How can one small protein complement a surface that carries both kinds of charge? This helical site on aminopyrimidine aminohydrolase from Halarchaeum presents a row of aspartates, a cluster of arginines, a histidine and several nonpolar side chains.

Target sequence: MSHTDDLRAASAWDDAVEHAFVAKLEAGTLDDAVFRDYLERDYAFVETLAGHLGHAVADAPDMARKRRFADFLATVVGPEDDYFARSFDALPGPALADATIEGGDVGDAFADLFAHAASVGGYAETLAVLVPVEWAYLDWASGIEGDPEAVYHREWVELHDNEAFRSLVAWLREELERELADVGERRRARVERFFTRAVDLEVAFFDAAMAGGER

Starting minibinder, 94 residues: SLAEKLREDFVKNVDKLTPKEIRQEAVYALGLVELEADNIDPDSPEDLENLREAIAYFVAVLKHLPNPENAQYLADFVKQILADNGLDIDLDDF

A model of the two together, with the target as the first chain:
């Protein structure tokens, strides 16, 4: 069994990928207000993720890996931004330019976790928070059967269930596998703490969105 | 000690900090707890004292966070660090 399979098994993975939010997204029954609140939180998270990818570039052990993270960063700050603007136009509420974008308590917890990983660790710890964040999204999106009627639901699924994203997640997993091949128990435990905490925050992120009409 | 000086400086200056800056201080203090805990010799009184000073600093910062949910997320991570190292230390004692 691979190291990343062991990390996934130690986490609340199924709570994240089988979350009620995902089930309602698949069924097309997700309230527009809930989905809009979720997108506002996720748009705030995109900035946090972009900052973390800057740390990944710094920590990456060679120029080829730095380039891969730079390409990933370019994707995060480019094409996904257009999706958010179009989706806010289609959903009830203000356009992106006039929206209040806040990640809330869970967004702050993600930012703090990423900052912690960057400050105490190296490449392995930076990957430890990044891998579950991306891999859980691939997992739940690729598991969706059917085709949600709303365009902003379909496109969200498609952003996380495509060949480019599958290739990225596979590469990120390979990088973490390589980092864990020869580490001692202390560093392995630290990586596990980061990985499992990131999964817990994914669950909390969906929980917050589901409660979001009361934000 | 370094942790003691950092705690004293934080308490002196906290009124000048934004909530985000206080969280950033808490993350720094958390990193010190992790380093002390992960490198501890549990039979060393000096190592235990260094760890307790790092925890005291962390808890002092945490008490100034305006949002209890953010404080709980950080406290839970420290509790996990302590548990992973077999350390029976209760943050409520600080």
């Amino acid at each position: 069994m691979s190291h990343t399979d062991d990390l996934r098994a130690a986490s609340a993975w199924d709570d994240a990928v089988e979350h009620a939010f995902v089930a309602k997204l698949e069924a097309g029954t997700l309230d527009d207000a809930v989905f809009r609140d979720y997108l506002e939180r996720d748009y705030a998270f995109v900035e946090t993720l972009a900052g973390h990818l800057g740390h990944a570039v710094a920590d990456a052990p060679d120029m080829a890996r730095k380039r891969r993270f730079a390409d990933f960063l370019a994707t995060v700050v480019g094409p996904e931004d257009d999706y958010f603007a179009r989706s806010f136009d289609a959903l009830p509420g203000p356009a992106l330019a006039d929206a209040t974008i806040e990640g809330g308590d869970v967004g702050d917890a993600f930012a703090d976790l990423f900052a912690h990983a960057a400050s105490v660790g190296g490449y392995a710890e930076t990957l430890a928070v990044l891998v579950p964040v991306e891999w859980a999204y691939l997992d739940w999106a690729s598991g969706i059967e059917g085709d949600p009627e709303a365009v902003y639901h379909r496109e969200w699924v498609e952003l996380h269930d495509n060949e480019a994203f599958r290739s990225l997640v596979a590469w990120l997993r390979e990088e973490l596998e390589r980092e864990l091949a020869d580490v001692g128990e202390r560093r392995r435990a630290r990586v596990e703490r980061f990985f499992t905490r990131a999964v817990d925050l994914e669950v909390a992120f969906f929980d917050a969105a589901m409660a979001g009409g009361e934000r | 000690s370094l942790a003691e000086k950092l705690r004293e400086d934080f308490v002196k200056n906290v009124d000048k900090l934004t909530p985000k800056e206080i969280r950033q201080e808490a993350v720094y203090a958390l990193g010190l707890v992790e380093l002390e805990a992960d490198n501890i010799d549990p039979d060393s009184p000096e190592d235990l004292e260094n760890l307790r000073e790092a925890i005291a600093y962390f808890v002092a910062v945490l008490k100034h966070l305006p949002n209890p949910e953010n404080a709980q997320y950080l406290a839970d991570f420290v509790k996990q660090i302590l548990a992973d190292n077999g350390l029976d230390i209760d943050l409520d004692d600080f």

Every structure and outcome here is computed, with no assay behind it. Each variant is made from the baseline, the best design so far, and compared with it. All mutations are in the binder, and residues numbered above 100 belong to the target.

Assuming the Asn70His/Gln80Glu variant were built, would it beat the starting design at binding the target?

Prediction: Probably not; it would fall short. On binder helix 4, Asn70 only brushes the target, whereas His70 rests against Asp108 and hydrogen-bonds to Asp112. Glu80 keeps the glutamine's contact with Arg193 and adds a salt bridge to Arg197. These gains do not explain the decline, and neither mutation can be blamed alone.

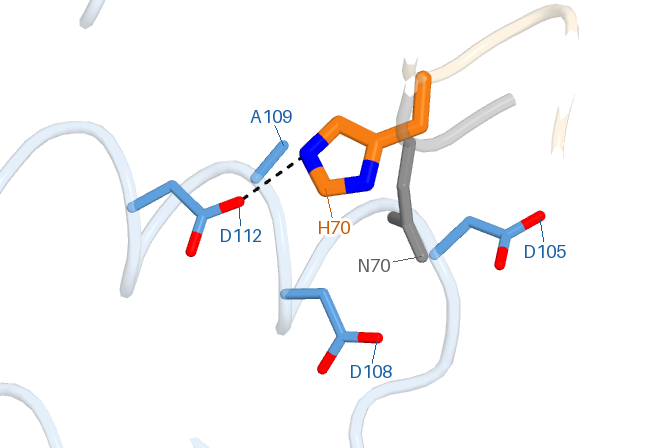
Asn70His beside target Asp105, Asp108, Ala109 and Asp112, with the old side chain gray, the new one orange and target residues blue. Throughout, dashed lines are the polar contacts of just the one model drawn; the text goes by what most predictions agree on, which may be fewer bonds.

Is the Arg23Lys variant worse at binding than the baseline?

Prediction: Yes, it is worse. Arg23, on binder helix 2, forms salt bridges with both Asp108 and Asp112, but lysine pairs only with Asp112. Arginine's broad guanidinium group probably spans the neighboring carboxylates better than a single amine can.

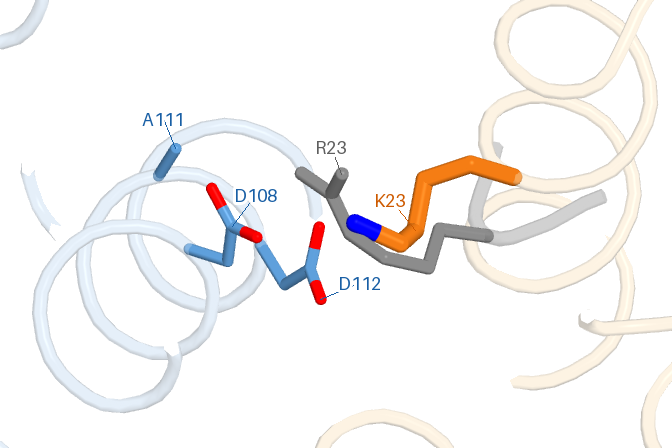
Arg23Lys with target Asp108, Ala111 and Asp112.

If Asn70Ile were made, would you call the result a stronger or weaker binder?

Prediction: Weaker. Asparagine's light contacts with Asp105, Asp108 and Ala109 give way to isoleucine pressing on Asp105. A nonpolar side chain may shield that carboxylate from water without offering a hydrogen bond in return.

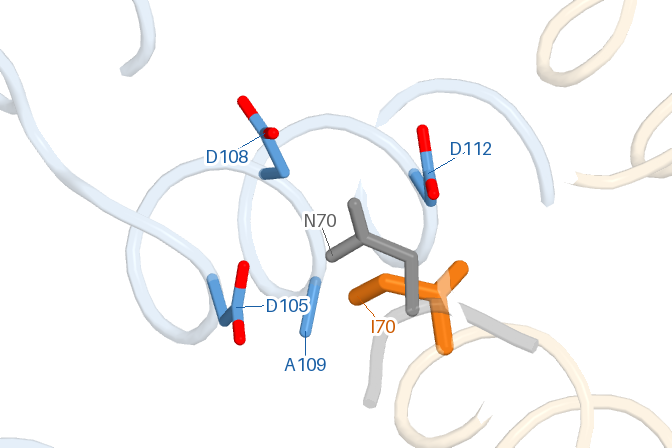
Asn70Ile with target Asp105, Asp108, Ala109 and Asp112.

Would the Val78Ala variant, once built, bind better than the baseline?

Prediction: Most likely, yes. Neither side chain at this helix 4 position makes lasting contact with the target. Elsewhere, binder Leu35 now meets Val120, and Ile40 gains a backbone hydrogen bond to Arg186. The benefit seems indirect, perhaps from the binder's helices settling differently. Val78Ala is carried forward.

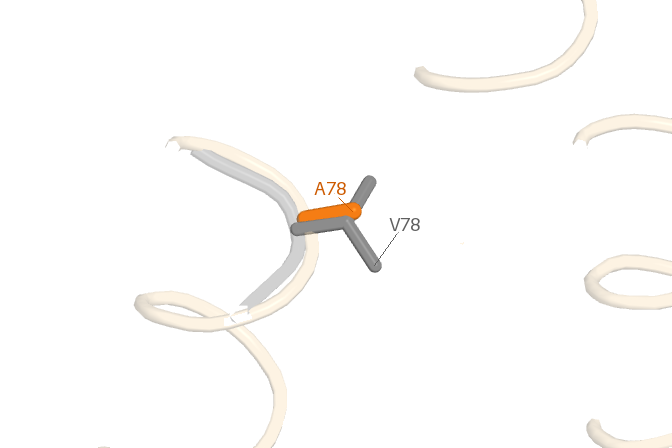
Val78Ala, with no target residue near enough to draw.

Does the Asn70Ala variant bind worse than the baseline?

Prediction: Yes, it does. Alanine gives up asparagine's glancing contacts with Asp105 and Asp108, and the backbone hydrogen bond from binder Ile40 to Arg186 also disappears. Even a lightly engaged amide seems useful beside these aspartates.

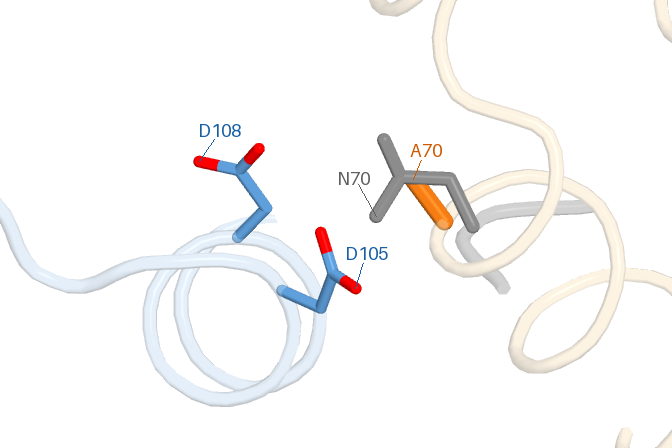
Asn70Ala with target Asp105 and Asp108.

Would Arg23Leu make a stronger or weaker binder?

Prediction: Much weaker. Leucine has no charge with which to replace the salt bridges to Asp108 and Asp112, and the binder can no longer be placed reliably on the target. Together with the lysine result, this suggests that both charge and shape matter here.

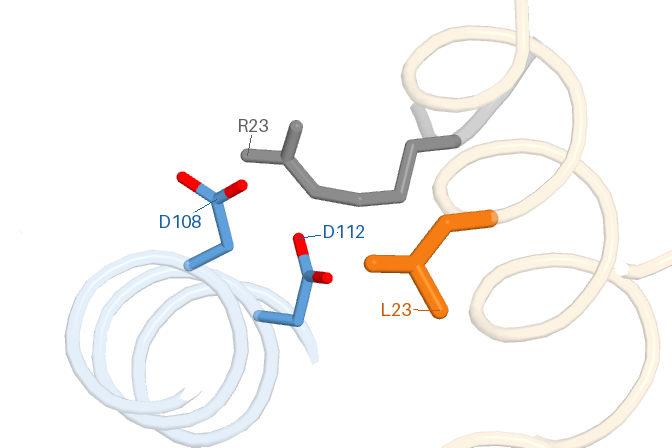
Arg23Leu with target Asp108 and Asp112.

Assuming Gly31Gln/Ile40Gln were built, would it beat the baseline?

Prediction: Probably not; it would fall far short. Gly31, on helix 2, only grazes His116 and Val120, while Gln31 hydrogen-bonds to Ser119. However, loop position 40 loses its backbone hydrogen bond to Arg186, and binder Leu35 leaves Val120. Glutamine may be too long for position 31, though the two mutations' effects cannot be separated.

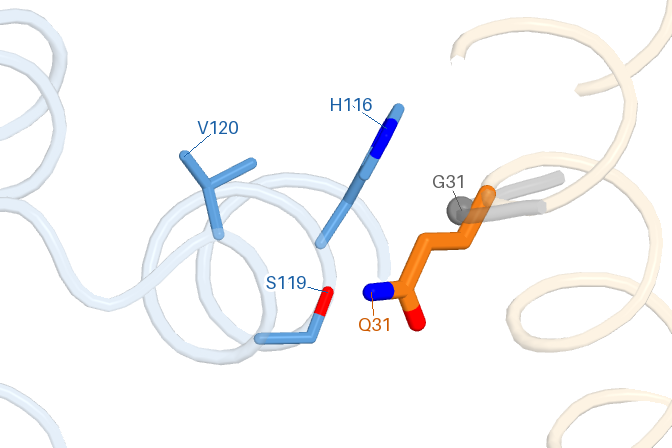
Gly31Gln with target His116, Ser119 and Val120.

Is Glu34Arg/Ile40Lys a worse binder than the baseline?

Prediction: Yes, far worse. In the baseline, Glu34 on helix 2 hydrogen-bonds to His116, lies against Phe194 and forms salt bridges with Arg190 and Arg193, while Ile40 has its backbone bond to Arg186. The variant yields no trustworthy bound arrangement. Both mutations bring positive charge toward target arginines, so repulsion is a plausible cause.

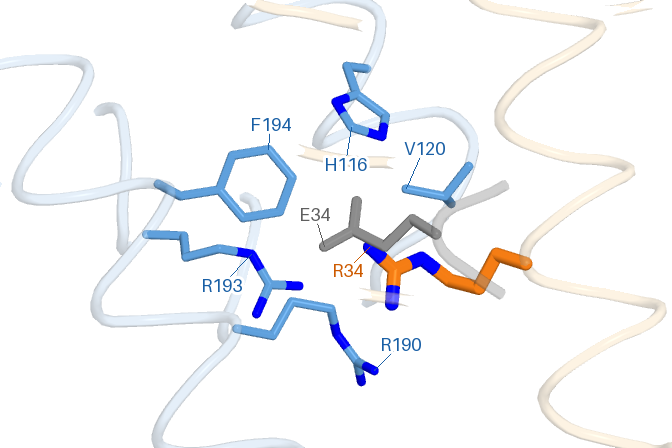
Glu34Arg with target His116, Val120, Arg190, Arg193 and Phe194.

If Tyr73Ala were made, would binding be stronger or weaker?

Prediction: Weaker. Tyr73, on helix 4, lies against Ala109, Arg197 and Leu201 and makes a backbone hydrogen bond to Arg197. Alanine scarcely reaches Arg197, and binder Glu69 also loses its packing against Asp105. A methyl group is probably too small to cover this largely nonpolar patch.

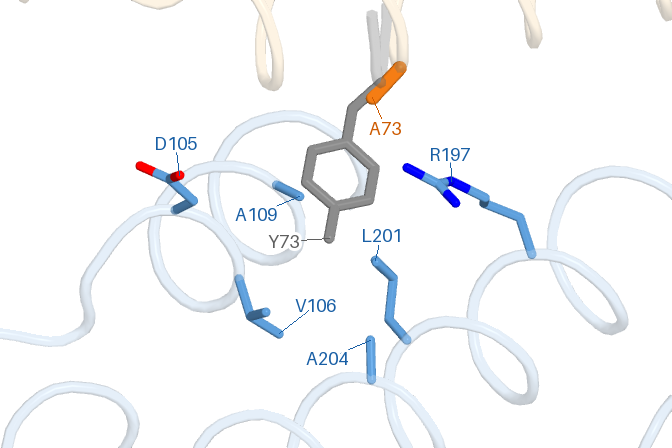
Tyr73Ala with target residues including Ala109, Arg197 and Leu201.

Would a Val27Leu variant outperform the baseline?

Prediction: Probably not; it would trail by a wide margin. Val27, on helix 2, nestles against Asp112, Ala115 and His116, but leucine keeps only Asp112. Packing is also lost between binder Glu34 and Arg190, and between binder Leu35 and Val120. The longer side chain may prop the helix away from the target.

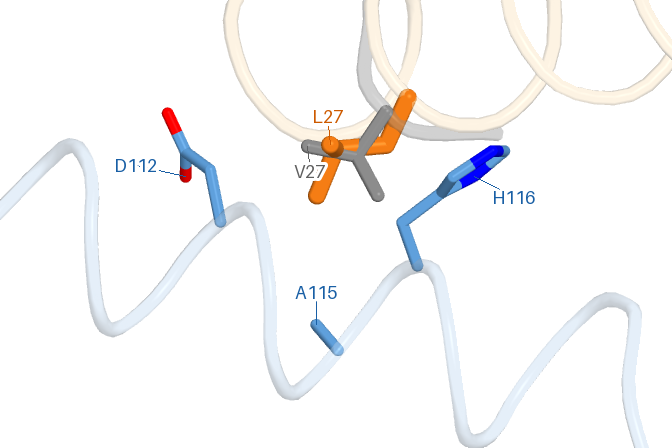
Val27Leu with target Asp112, Ala115 and His116.

Is the Tyr73Phe variant worse at binding than the baseline?

Prediction: No, it is about equivalent. Phenylalanine stays against Ala109 and Leu201, trading the Arg197 contacts for Asp105 and Val106. Set beside the alanine result, this suggests that the ring matters more than the hydroxyl. The baseline keeps Tyr73.

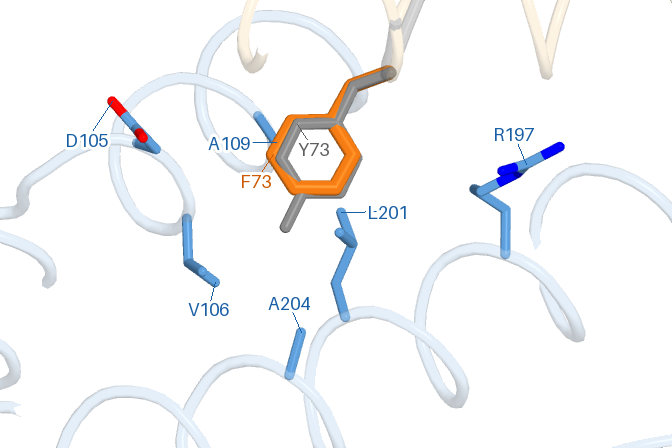
Tyr73Phe with target residues including Asp105, Val106, Ala109, Arg197 and Leu201.

With Leu30Tyr, would you expect a stronger or weaker binder?

Prediction: Far weaker. Leu30, on helix 2, rests on target His116. With tyrosine there is no dependable model of the complex, so the new contacts are unknown. A large, rigid ring may simply not fit.

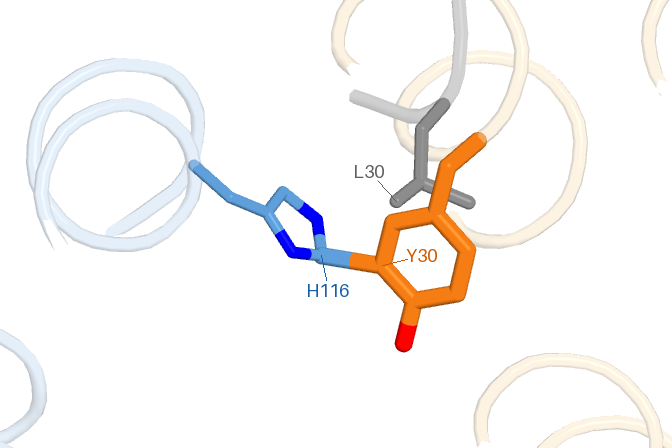
Leu30Tyr with target His116.

Assuming Leu30Thr were built, would it beat the baseline?

Prediction: Probably not; they would be about even. Threonine still meets His116, but the binder shifts. Salt bridges form from binder Asp38 to Arg186 and from Glu69 to Arg197, while Glu34 loses its bridge to Arg193 and Leu35 leaves Val120. A smaller side chain seems tolerable, with gains offsetting losses. Leu30 stays.

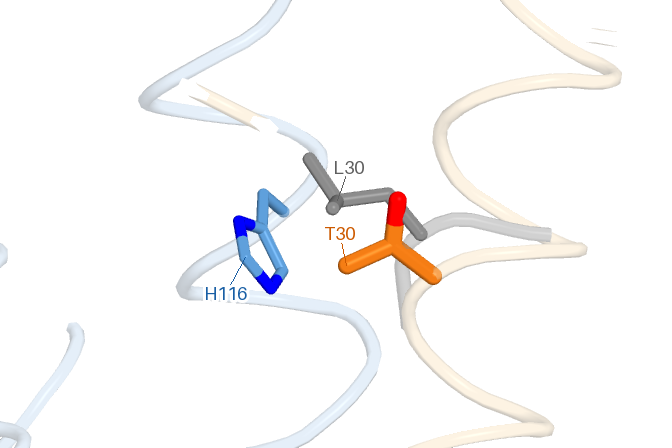
Leu30Thr with target His116.

Does the Phe77Leu variant bind worse than the baseline?

Prediction: Yes, much worse. Phe77, on helix 4, sits among Leu113, His116, Arg193, Phe194 and Arg197, whereas leucine only skims His116 and Arg193. Other contacts rearrange, and binder Asp38 loses a salt bridge to Arg193. The broad aromatic ring probably fills this spot in a way leucine cannot.

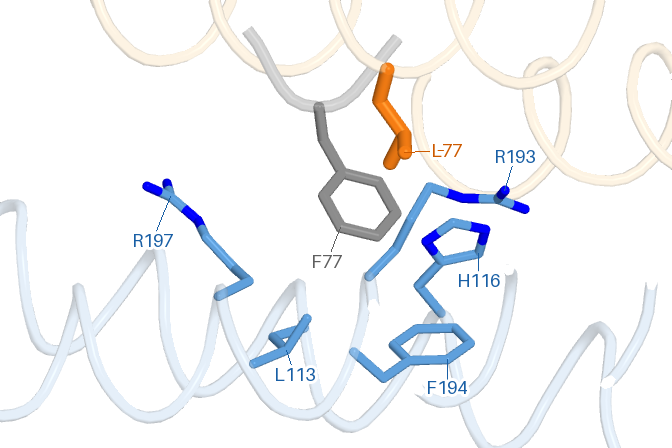
Phe77Leu with target Leu113, His116, Arg193, Phe194 and Arg197.

If Leu74Val were made, would the binder be stronger or weaker?

Prediction: Weaker. Leu74, on helix 4, leans on Asp112, but valine loses that contact and only grazes Arg197. Nearby, binder Asn67 replaces Glu69 in packing against Asp105. Valine may be too short to reach Asp112, and it is generally less suited to helices.

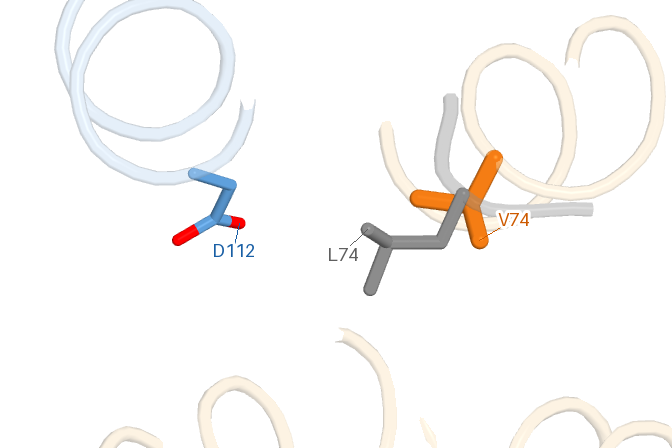
Leu74Val with target Asp112.

Would the Glu69Phe variant, if built, bind better than the baseline?

Prediction: Most likely, yes. Glu69, on helix 4, holds a negative charge close to target Asp105. Phenylalanine keeps contact with Asp105 and also meets Val106, so it probably relieves repulsion while adding nonpolar packing. The gain comes despite a lost salt bridge from binder Glu34 to Arg190. Glu69Phe joins Val78Ala in the baseline.

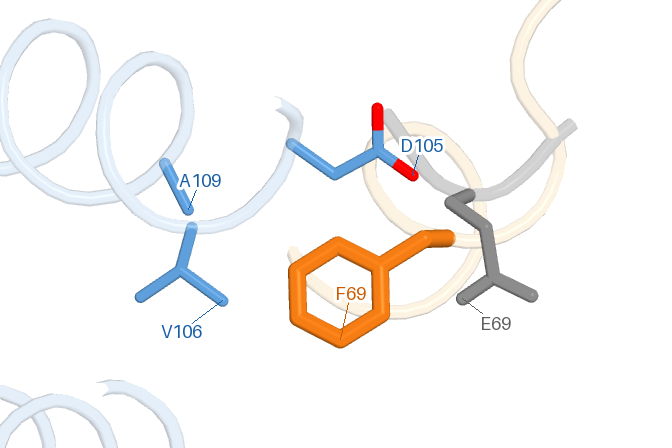
Glu69Phe with target Asp105, Val106 and Ala109.

Is the Asn70Ser variant worse at binding than the baseline?

Prediction: Yes, far worse. In this baseline, Asn70 hydrogen-bonds to the backbone of Asp105. Serine makes only faint contact with Asp105, Asp108, Ala109 and Asp112, and is probably too short to keep that bond. New packing of binder Phe69 against Ala109 and Leu201 does not compensate.

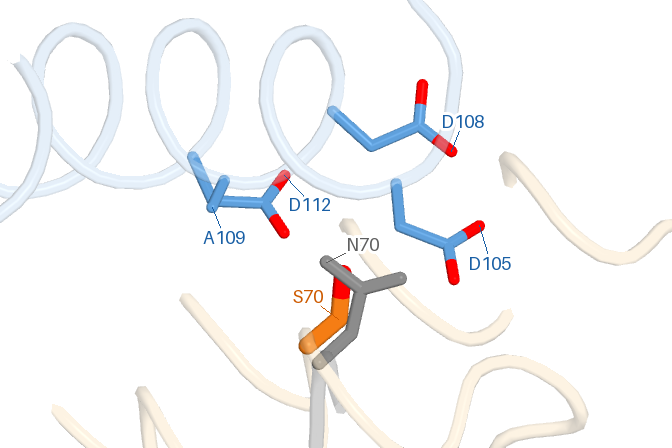
Asn70Ser with target Asp105, Asp108, Ala109 and Asp112.

If Gly31Ser/Leu74His were made, would you call the result stronger or weaker?

Prediction: Stronger. Where Gly31 only brushes His116 and Val120, Ser31 hydrogen-bonds to Ser119, as glutamine does but with less bulk. Leu74 hardly meets Asp112 in this baseline, whereas His74 rests against it and forms a hydrogen bond. Binder Arg23 gains a bond to the Asp108 backbone, while Phe77 loses Leu113. Either mutation or both could supply the benefit, and both are kept.

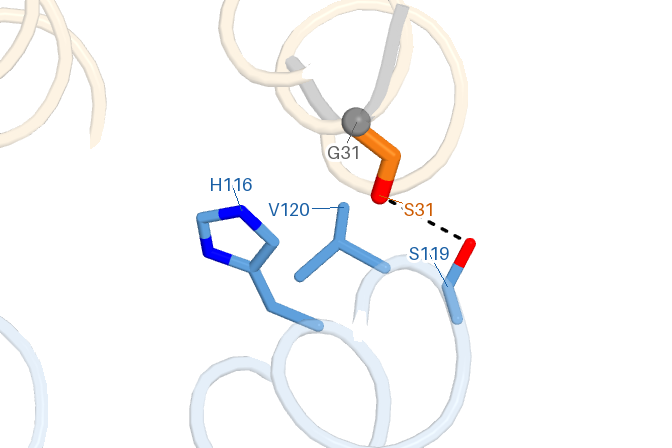
Gly31Ser with target His116, Ser119 and Val120.

The best design overall carries Gly31Ser/Glu69Phe/Leu74His/Val78Ala. It is predicted to bind far better than the starting design, and its interface is modelled with confidence.

Final sequence: SLAEKLREDFVKNVDKLTPKEIRQEAVYALSLVELEADNIDPDSPEDLENLREAIAYFVAVLKHLPNPFNAQYHADFAKQILADNGLDIDLDDF

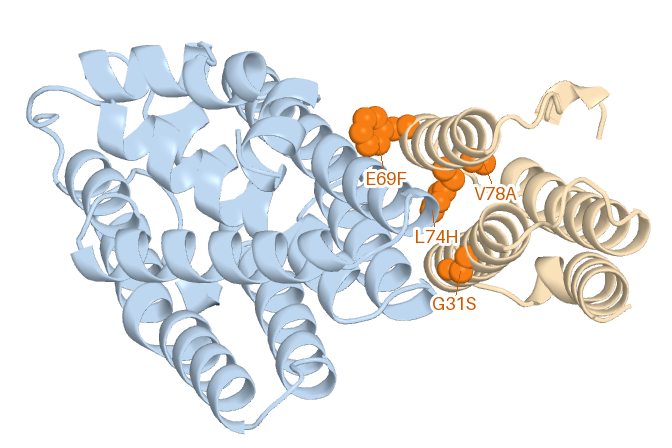
The final complex, with the target pale blue, the binder pale orange and the side chains that differ from the start as orange spheres.

What does this target want from a binder? The predictions favor matched charges around a closely fitted center. Arg23 pairs with target Asp108 and Asp112, while Glu34, Asp38 and Asp84 face the arginine cluster. Aromatic rings are favored at 77, against His116 and Phe194, at 73, against Ala109 and Leu201, and at 69, beside Val106. Position 27 prefers compact valine, position 30 accepts leucine or threonine, and asparagine outperforms every replacement tried at 70. Ser31 and His74 are favored as a pair, each supplying a hydrogen bond, and alanine is favored at 78, away from direct contact.

The predictions argue against an acid next to Asp105, losing arginine at 23, extra bulk at 27 or 30, and smaller side chains at 73, 74 or 77. From paired mutations, they also disfavor glutamines at 31 and 40, and positive charges at 34 and 40 facing the target's arginines.